The target was an SH3b domain-containing protein.

Target sequence: MISELMLKNFRKSSINFKTKIKLNLREKPDINSLKLKSIPEGKIVKLKCVDGIWAEVESNYDKGWLLYKYLERLSNAKNNSNDTIKNRKKNYIGNIRTNGLSLELRNDRTLESKVITTIPDGFKVEVCYSVGKWARVNINKNEKRYSGYVYNQYIEEHLSL

Starting minibinder sequence: NNDEEMFRALDLDMLNQNQQLLLAAEKEYAFMLKNPDKVSAKKIKEAGELTDSVRRFVKAQTFILRLYIVYDPKRIRYYLKEDYHQ

The two are predicted to dock like this:
């Protein structure tokens, strides 16, 4: 059942970019498609969809396709990450992906913090939340439960669509 | 820095919430399509548009997350190297 809260959260969802150069806004995700207009450098646009190398974006009343290569991801950390962390209802499962290397589980969000244990490549982890580039995770290893921090970039989420 | 911004903006809670919405929207839309006499044409159209919008955004969230969680500068440059001519 769709709730009003679900709809509200979706409407608040945003992934924002800033254009790195002046860009042609295209009607289709195709270099040969109609140029709708030029978007100036430094324009903030909201992501709607992705198709290959193309990002469908929206800004005010402009909608169309830009090359993702020329977009700089903007952080919503001050507003969005705090709200998201407070609103997280349950953890999710992911897998460590490190191309065969063991990943260090740390007791704090810094590379200078103590290493609690190591996590083998491919290992299941339960992800609690993320702050910056760090994820707070739980693992079960040798029948012991460990909690700590790893870089988000090494976690592949097990997604259900 | 850019890595921190990417992971914060790709907040996993937001993705999970939108995946739950997508599941619910797909179920309601499928029901409407199987029972068109019980639901107005306007509501069916609105449900389809919502489902499509959520599905497209979840795919975008998933793509962005996978692109920046599994960091590989060569793969990212290769994937994004195709250009259009100005």
């Amino acid at each position: 059942m769709i709730s009003e809260l679900m709809l509200k959260n979706f409407r608040k969802s945003s992934i924002n970019f800033k254009t790195k150069i002046k860009l042609n806004l295209r009607e289709k995700p195709d270099i040969n498609s109609l140029k709708l207009k030029s978007i100036p450098e430094g324009k903030i646009v909201k992501l709607k969809c992705v198709d290959g190398i193309w990002a469908e974006v929206e800004s005010n009343y402009d909608k169309g396709w830009l090359l993702y290569k020329y977009l700089e991801r903007l952080s919503n950390a001050k507003n969005n990450s705090n709200d998201t962390i407070k609103n997280r209802k349950k953890n999710y499962i992911g897998n460590i992906r490190t191309n065969g290397l063991s990943l260090e589980l740390r007791n704090d969000r810094t590379l200078e913090s103590k290493v609690i244990t190591t996590i083998p490549d491919g290992f299941k982890v339960e992800v609690c939340y993320s702050v910056g580039k760090w994820a707070r995770v739980n693992i079960n290893k040798n029948e012991k439960r460990y909690s700590g921090y790893v870089y988000n970039q090494y976690i592949e989420e097990h997604l259900s669509l | 820095n850019n890595d921190e911004e990417m992971f914060r903006a790709l907040d996993l809670d937001m993705l999970n919430q939108n995946q739950q919405l997508l599941l619910a929207a797909e179920k309601e839309y499928a029901f409407m399509l199987k029972n068109p006499d019980k639901v107005s044409a306007k509501k069916i159209k609105e449900a389809g548009e919502l489902t499509d919008s959520v599905r497209r955004f979840v795919k975008a969230q998933t793509f962005i997350l996978r692109l920046y969680i599994v960091y590989d500068p060569k793969r990212i440059r290769y994937y994004l190297k195709e250009d259009y001519h100005q």

All structures and binding effects described here were predicted by computation, and none was measured.

The first candidate changed binder Gln19 to Ile and Leu21 to Ile, both in helix 1, and predicted binding was about the same. Leu21 had rested against target Ile2, Met6, Leu7 and Phe10. In a different pose, Ile21 kept only Met6 and Phe10, while position 19, previously without a steady partner, met target Leu101. Loss and gain may have balanced. The starting design remained the reference, the best so far and the basis for further substitutions.

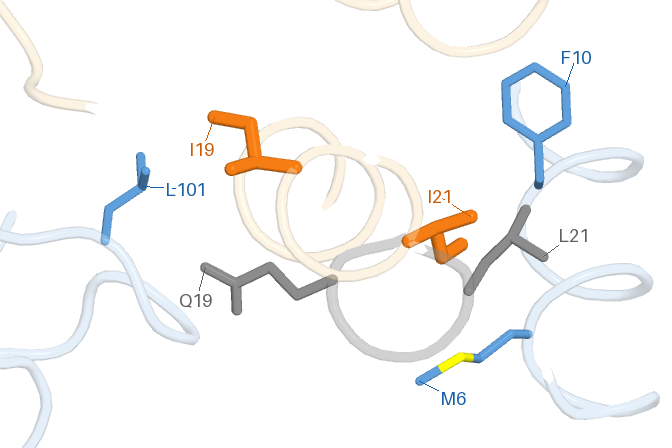
Leu21 to Ile and Gln19 to Ile, with the old binder overlaid on the new pose, old side chains in gray, new ones in orange, and target Met6, Phe10 and Leu101 in blue. Each close-up shows one of several predicted models, with close polar atoms joined by dashes; a bond that most other predictions lack is treated as absent in the text.

Changing binder Glu28 to Arg in helix 1 was predicted to weaken binding greatly. Glu28 had lain against target Ile2 and hydrogen-bonded to its backbone, whereas the Arg variant could not be placed reliably. Glutamate accepts hydrogen bonds and arginine donates them, so the reversed chemistry probably did not suit that backbone.

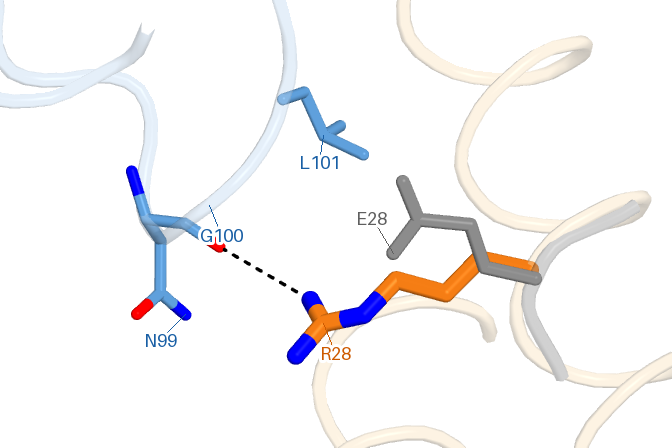
Glu28 to Arg, with target Asn99, Gly100 and Leu101 and the old binder overlaid on the new pose.

A candidate combining binder Met14 to Leu in helix 1 with Phe57 to Leu in helix 2 underperformed the reference in silico. Met14 had touched target Ser13, and Phe57 had covered target Phe10, Ser13, Ser14 and Ile15. The new pose was uncertain. Leucine may have been a poor replacement for a broad aromatic face, although the two effects were not separated.

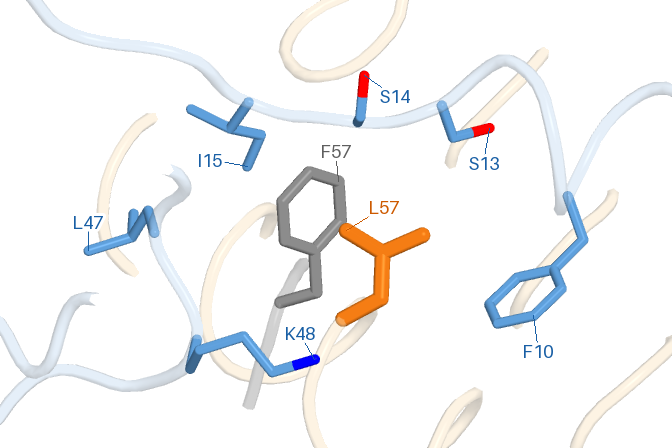
Phe57 to Leu, with target Phe10, Ser13, Ser14, Ile15, Leu47 and Lys48.

With binder Ile69 to Asn in strand 1 and Tyr79 to Phe in strand 2, predicted binding was stronger. Neither position held a steady target contact before or after, so local contacts did not explain the gain. The pose shifted, however: binder Glu5 formed a salt bridge with target Arg136, binder Phe7 met target Ser75, and the backbone of binder Ala9 hydrogen-bonded to target Arg109. Binder Arg56 also no longer sat near the like charge of target Lys63. This candidate became the reference.

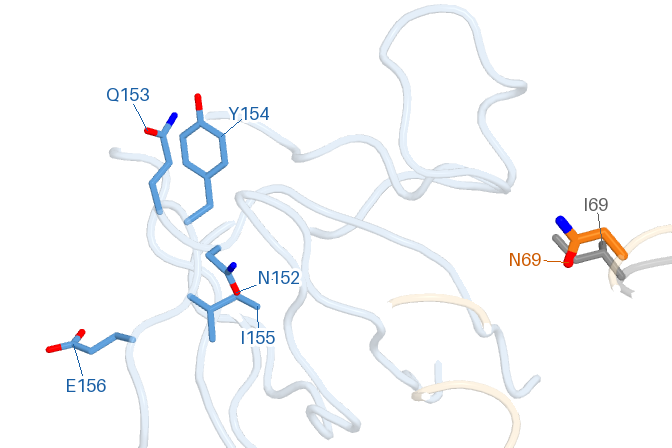
Ile69 to Asn, with target Asn152, Gln153, Tyr154, Ile155 and Glu156.

Binder Gln17 to His and Leu21 to Trp, both in helix 1, made predicted binding far weaker. Gln17 had only grazed target Asn9, while Leu21 had nestled among target Ile2, Met6, Leu7 and Phe10. No dependable pose emerged. Since Ile had been tolerated at position 21, tryptophan's bulk was a plausible cause, though His17 may have contributed.

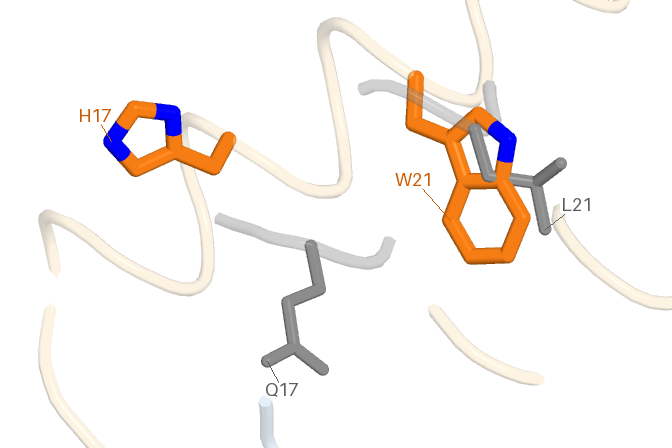
Leu21 to Trp and Gln17 to His, with the old binder overlaid on the new pose and no target residue near enough to draw.

The single substitution of binder Phe7 to Gln in helix 1 was predicted to strengthen binding. Phe7 had simply leaned on target Ser75. Gln7 lay against target Ser75 and Asn76 and hydrogen-bonded to Ser75 and to the backbone of target Asn76 and Ala77. An amide can both donate and accept hydrogen bonds, which likely suited this polar loop better than a phenyl ring. Binder Tyr68 also gained contact with target Arg73, and Gln7 was carried into the reference.

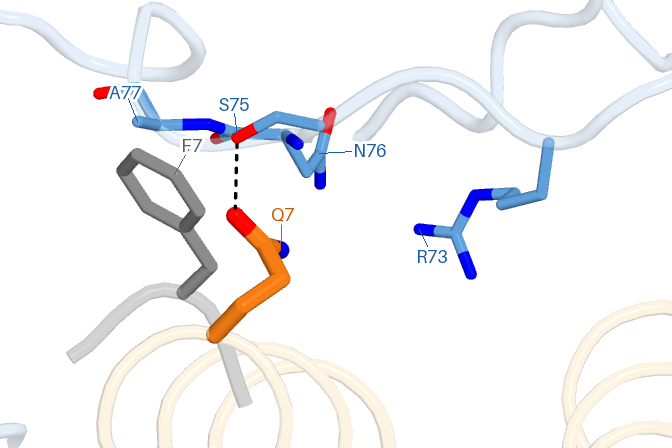
Phe7 to Gln, with target Arg73, Ser75, Asn76 and Ala77.

After binder Phe57 to Ser in helix 2, predicted binding was weaker. Serine kept target Phe10 but no longer reached target Ser13, Ser14 or Ile15, suggesting that the ring's coverage mattered. As the pose moved, binder Ile64 and Leu65 picked up target Val50 and Ile15, respectively, but binder Gln17 left target Asn9 and binder Arg56 lost its salt bridge to target Glu56.

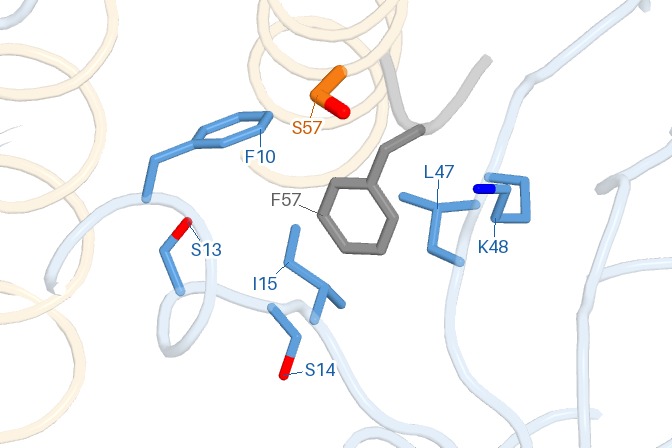
Phe57 to Ser, with target Phe10, Ser13, Ser14, Ile15, Leu47 and Lys48.

The candidate carrying binder Asn18 to Phe and Glu28 to Phe in helix 1 underperformed by a wide margin in silico. Asn18 had touched target Phe10 and hydrogen-bonded to target Ser13, and Glu28 had bonded to the backbone of target Ile2. A phenyl ring can make neither bond, which may explain why the binder found no well-defined position.

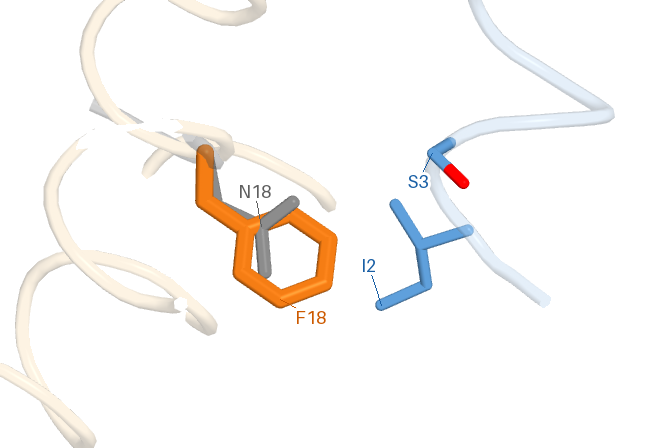
Asn18 to Phe, with target Ile2 and Ser3 and the old binder overlaid on the new pose.

Binder Ser53 to Glu and Arg56 to Lys, both in helix 2, left predicted binding essentially unchanged. Where Ser53 had brushed target Phe10, Glu53 settled against it and formed a salt bridge with target Arg11. Lys56 kept contact with target Cys49 but lost the bridge to target Glu56, and binder Tyr68 left target Arg73. One ion pair seemed to have been traded for another, and the reference stood.

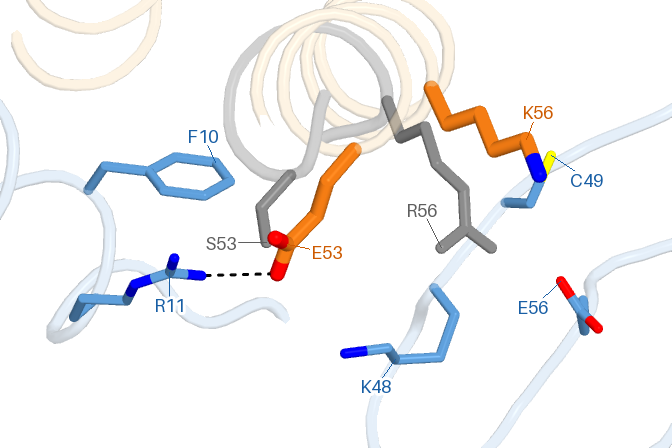
Arg56 to Lys and Ser53 to Glu, with target Phe10, Arg11, Lys48, Cys49 and Glu56.

Pairing binder Asp13 to Leu in helix 1 with Ile64 to Ala in helix 2 was predicted to weaken binding. Asp13 had touched target Val131 and formed a salt bridge with target Arg109, whereas Leu13 only skimmed target Gln153 and Tyr154. Ile64 had reached target Ile15, Phe17 and Leu47, of which the shorter Ala64 kept Ile15. The shifted pose also separated binder Ala9 from target Arg109 and Tyr129, and binder Met14 from target Ile15. Lost charge, lost hydrophobic bulk or both could have been responsible.

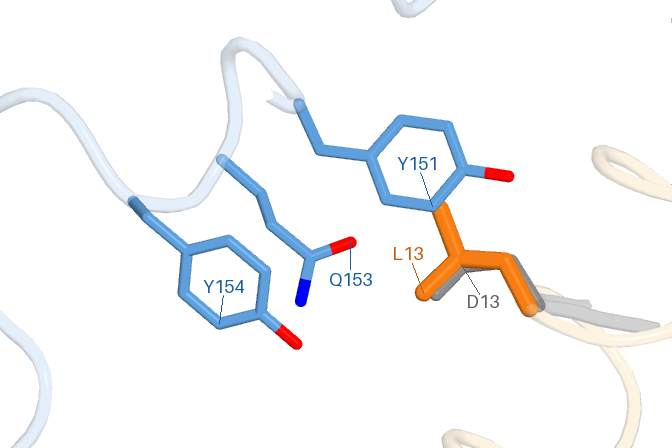
Asp13 to Leu, with target Tyr151, Gln153 and Tyr154 and the old binder overlaid on the new pose.

A candidate with binder Asp13 to Val in helix 1 and Glu82 to Asn in helix 3 roughly matched the reference in silico and was not kept. Val13 gave up target Arg109 and Val131, and position 82 had no steady partner in either form. The pose shifted, parting binder Ala9 from target Arg109 and binder Ile64 from target Phe17. The Asp13 salt bridge thus looked dispensable, hinting, without proof, that Ala64 had been the costlier substitution in the previous candidate.

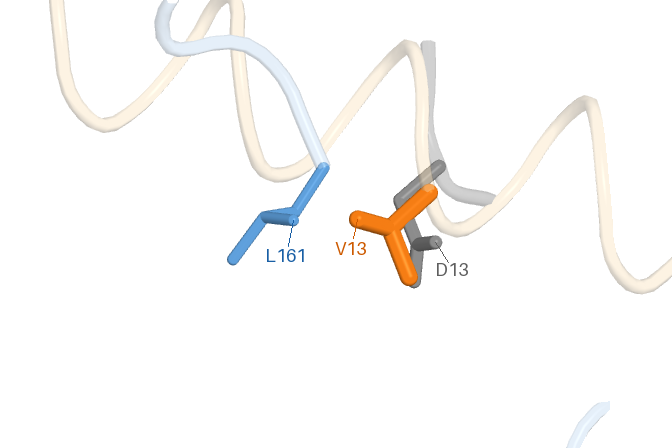
Asp13 to Val, with target Leu161 and the old binder overlaid on the new pose.

Binder Gln19 to Phe in helix 1, together with Asn69 to Ile in strand 1, outperformed the reference in silico. Neither position engaged the target steadily before or after. In the shifted pose, binder Ala9 and Asp13 lost their bonds to target Arg109, and binder Leu67 left target Tyr68, so the contacts offered no explanation. This candidate became the reference, with position 69 back at its starting residue.

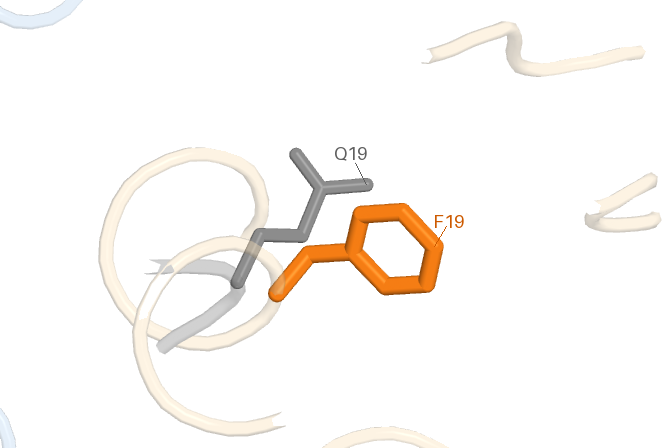
Gln19 to Phe, with the old binder overlaid on the new pose and no target residue near enough to draw.

With binder Lys27 to Phe in helix 1 and Val54 to Trp in helix 2, predicted binding was much weaker. Lys27 had made no lasting contact, while Val54 had sat against target Phe10. The new complex could not be modelled with confidence. A large indole may have crowded a space that fitted valine, but Phe27 could not be ruled out.

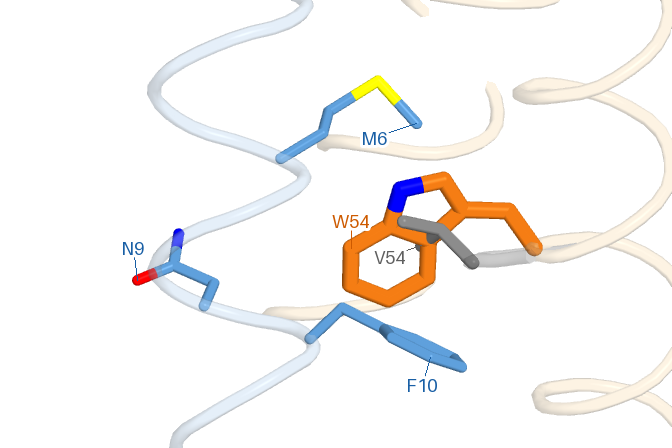
Val54 to Trp, with target Met6, Asn9 and Phe10.

Binder Ala24 to Leu in helix 1 and Phe63 to Gln in helix 2 were together predicted to weaken binding sharply. Ala24 had lightly touched target Met1 and Ile2, whereas Leu24 pressed on target Met6. Phe63 had spanned target Val50 and Tyr68, but Gln63 kept only Val50. The pose moved, and binder Gln7 lost its hydrogen bond to the backbone of target Ala77. Added bulk at position 24 and the missing aromatic contact at 63 were both plausible causes.

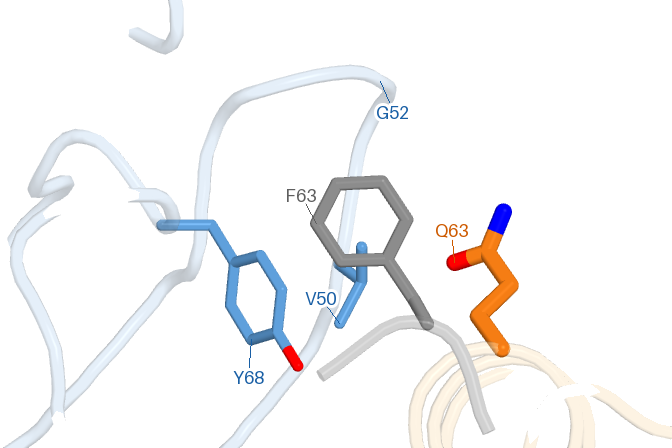
Phe63 to Gln, with target Val50, Gly52 and Tyr68.

The combination of binder Ala25 to Phe in helix 1 and Arg75 to Glu in a loop heavily underperformed in silico. Ala25 had grazed target Ile2, and Phe25 lay against target Ile2 and Leu7, but in the shifted pose binder Glu28 lost its hydrogen bond to the Ile2 backbone. The charge reversal removed a salt bridge with target Glu157, leaving binder Glu75 just brushing target Pro120. These polar losses may have outweighed the added hydrophobic contact.

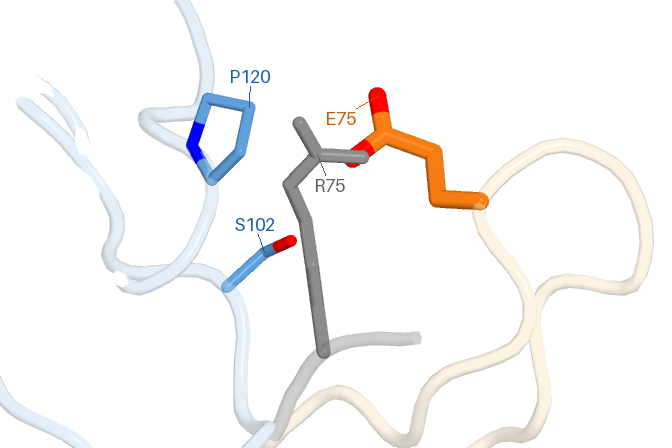
Arg75 to Glu, with target Ser102 and Pro120 and the old binder overlaid on the new pose.

Binder Phe57 to Glu in helix 2 and Asp83 to Trp in helix 3 gave far weaker predicted binding. Like serine, Glu57 kept target Phe10 but lost Ser13, Ser14 and Ile15, while position 83 had no steady contact either way. As the pose shifted, binder Gln17 hydrogen-bonded to target Asn9 and binder Ile64 met target Ile15, but binder Ala60 left target Val50. A charge beside hydrophobic residues probably compounded the loss of the ring, although its effect was not isolated.

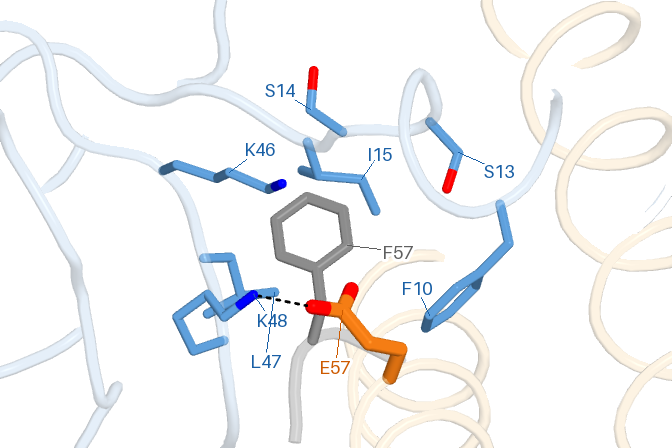
Phe57 to Glu, with target Phe10, Ser13, Ser14, Ile15, Lys46, Leu47 and Lys48.

The best design overall was the reference that introduced Phe19. It differed from the start by binder Phe7 to Gln, Gln19 to Phe and Tyr79 to Phe. Its predicted binding was far stronger than that of the start, and its interface was modelled with confidence.

Final sequence: NNDEEMQRALDLDMLNQNFQLLLAAEKEYAFMLKNPDKVSAKKIKEAGELTDSVRRFVKAQTFILRLYIVYDPKRIRYFLKEDYHQ

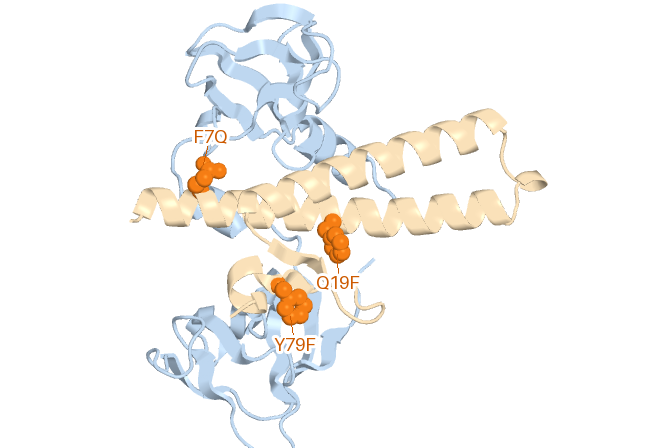
The whole final complex, with the target in pale blue, the binder in pale orange and the side chains that differ from the start as orange spheres.

The predictions favored a binder that fitted hydrophobic side chains around target Phe10: a medium aliphatic residue at binder position 21, a compact Val54 and an aromatic Phe57, the best supported of these because every replacement underperformed. Further along helix 2, binder Ala60, Phe63 and Ile64 covered target Leu47, Cys49, Val50 and Tyr68. Around these patches, the favored polar pairings were binder Gln7 with the target loop from Ser75 to Ala77, binder Asn18 with target Ser13, binder Glu28 with the backbone of target Ile2, and binder Arg75 with target Glu157. The salt bridges of binder Asp13 and Arg56 appeared more negotiable, and binder Phe19 and Phe79 accompanied gains without making steady contacts.

The predictions disfavored shrinking or charging binder position 57, removing the hydrogen-bonding groups at 18 and 28, and reversing the charge at 28 or 75. They also went against candidates with tryptophan at 21 or 54, added bulk at 24 or 25, or less hydrophobic surface at 63 or 64. Only positions 7, 28 and 57 were tested by single substitutions, so the other preferences remained inferences from paired changes and modelled contacts.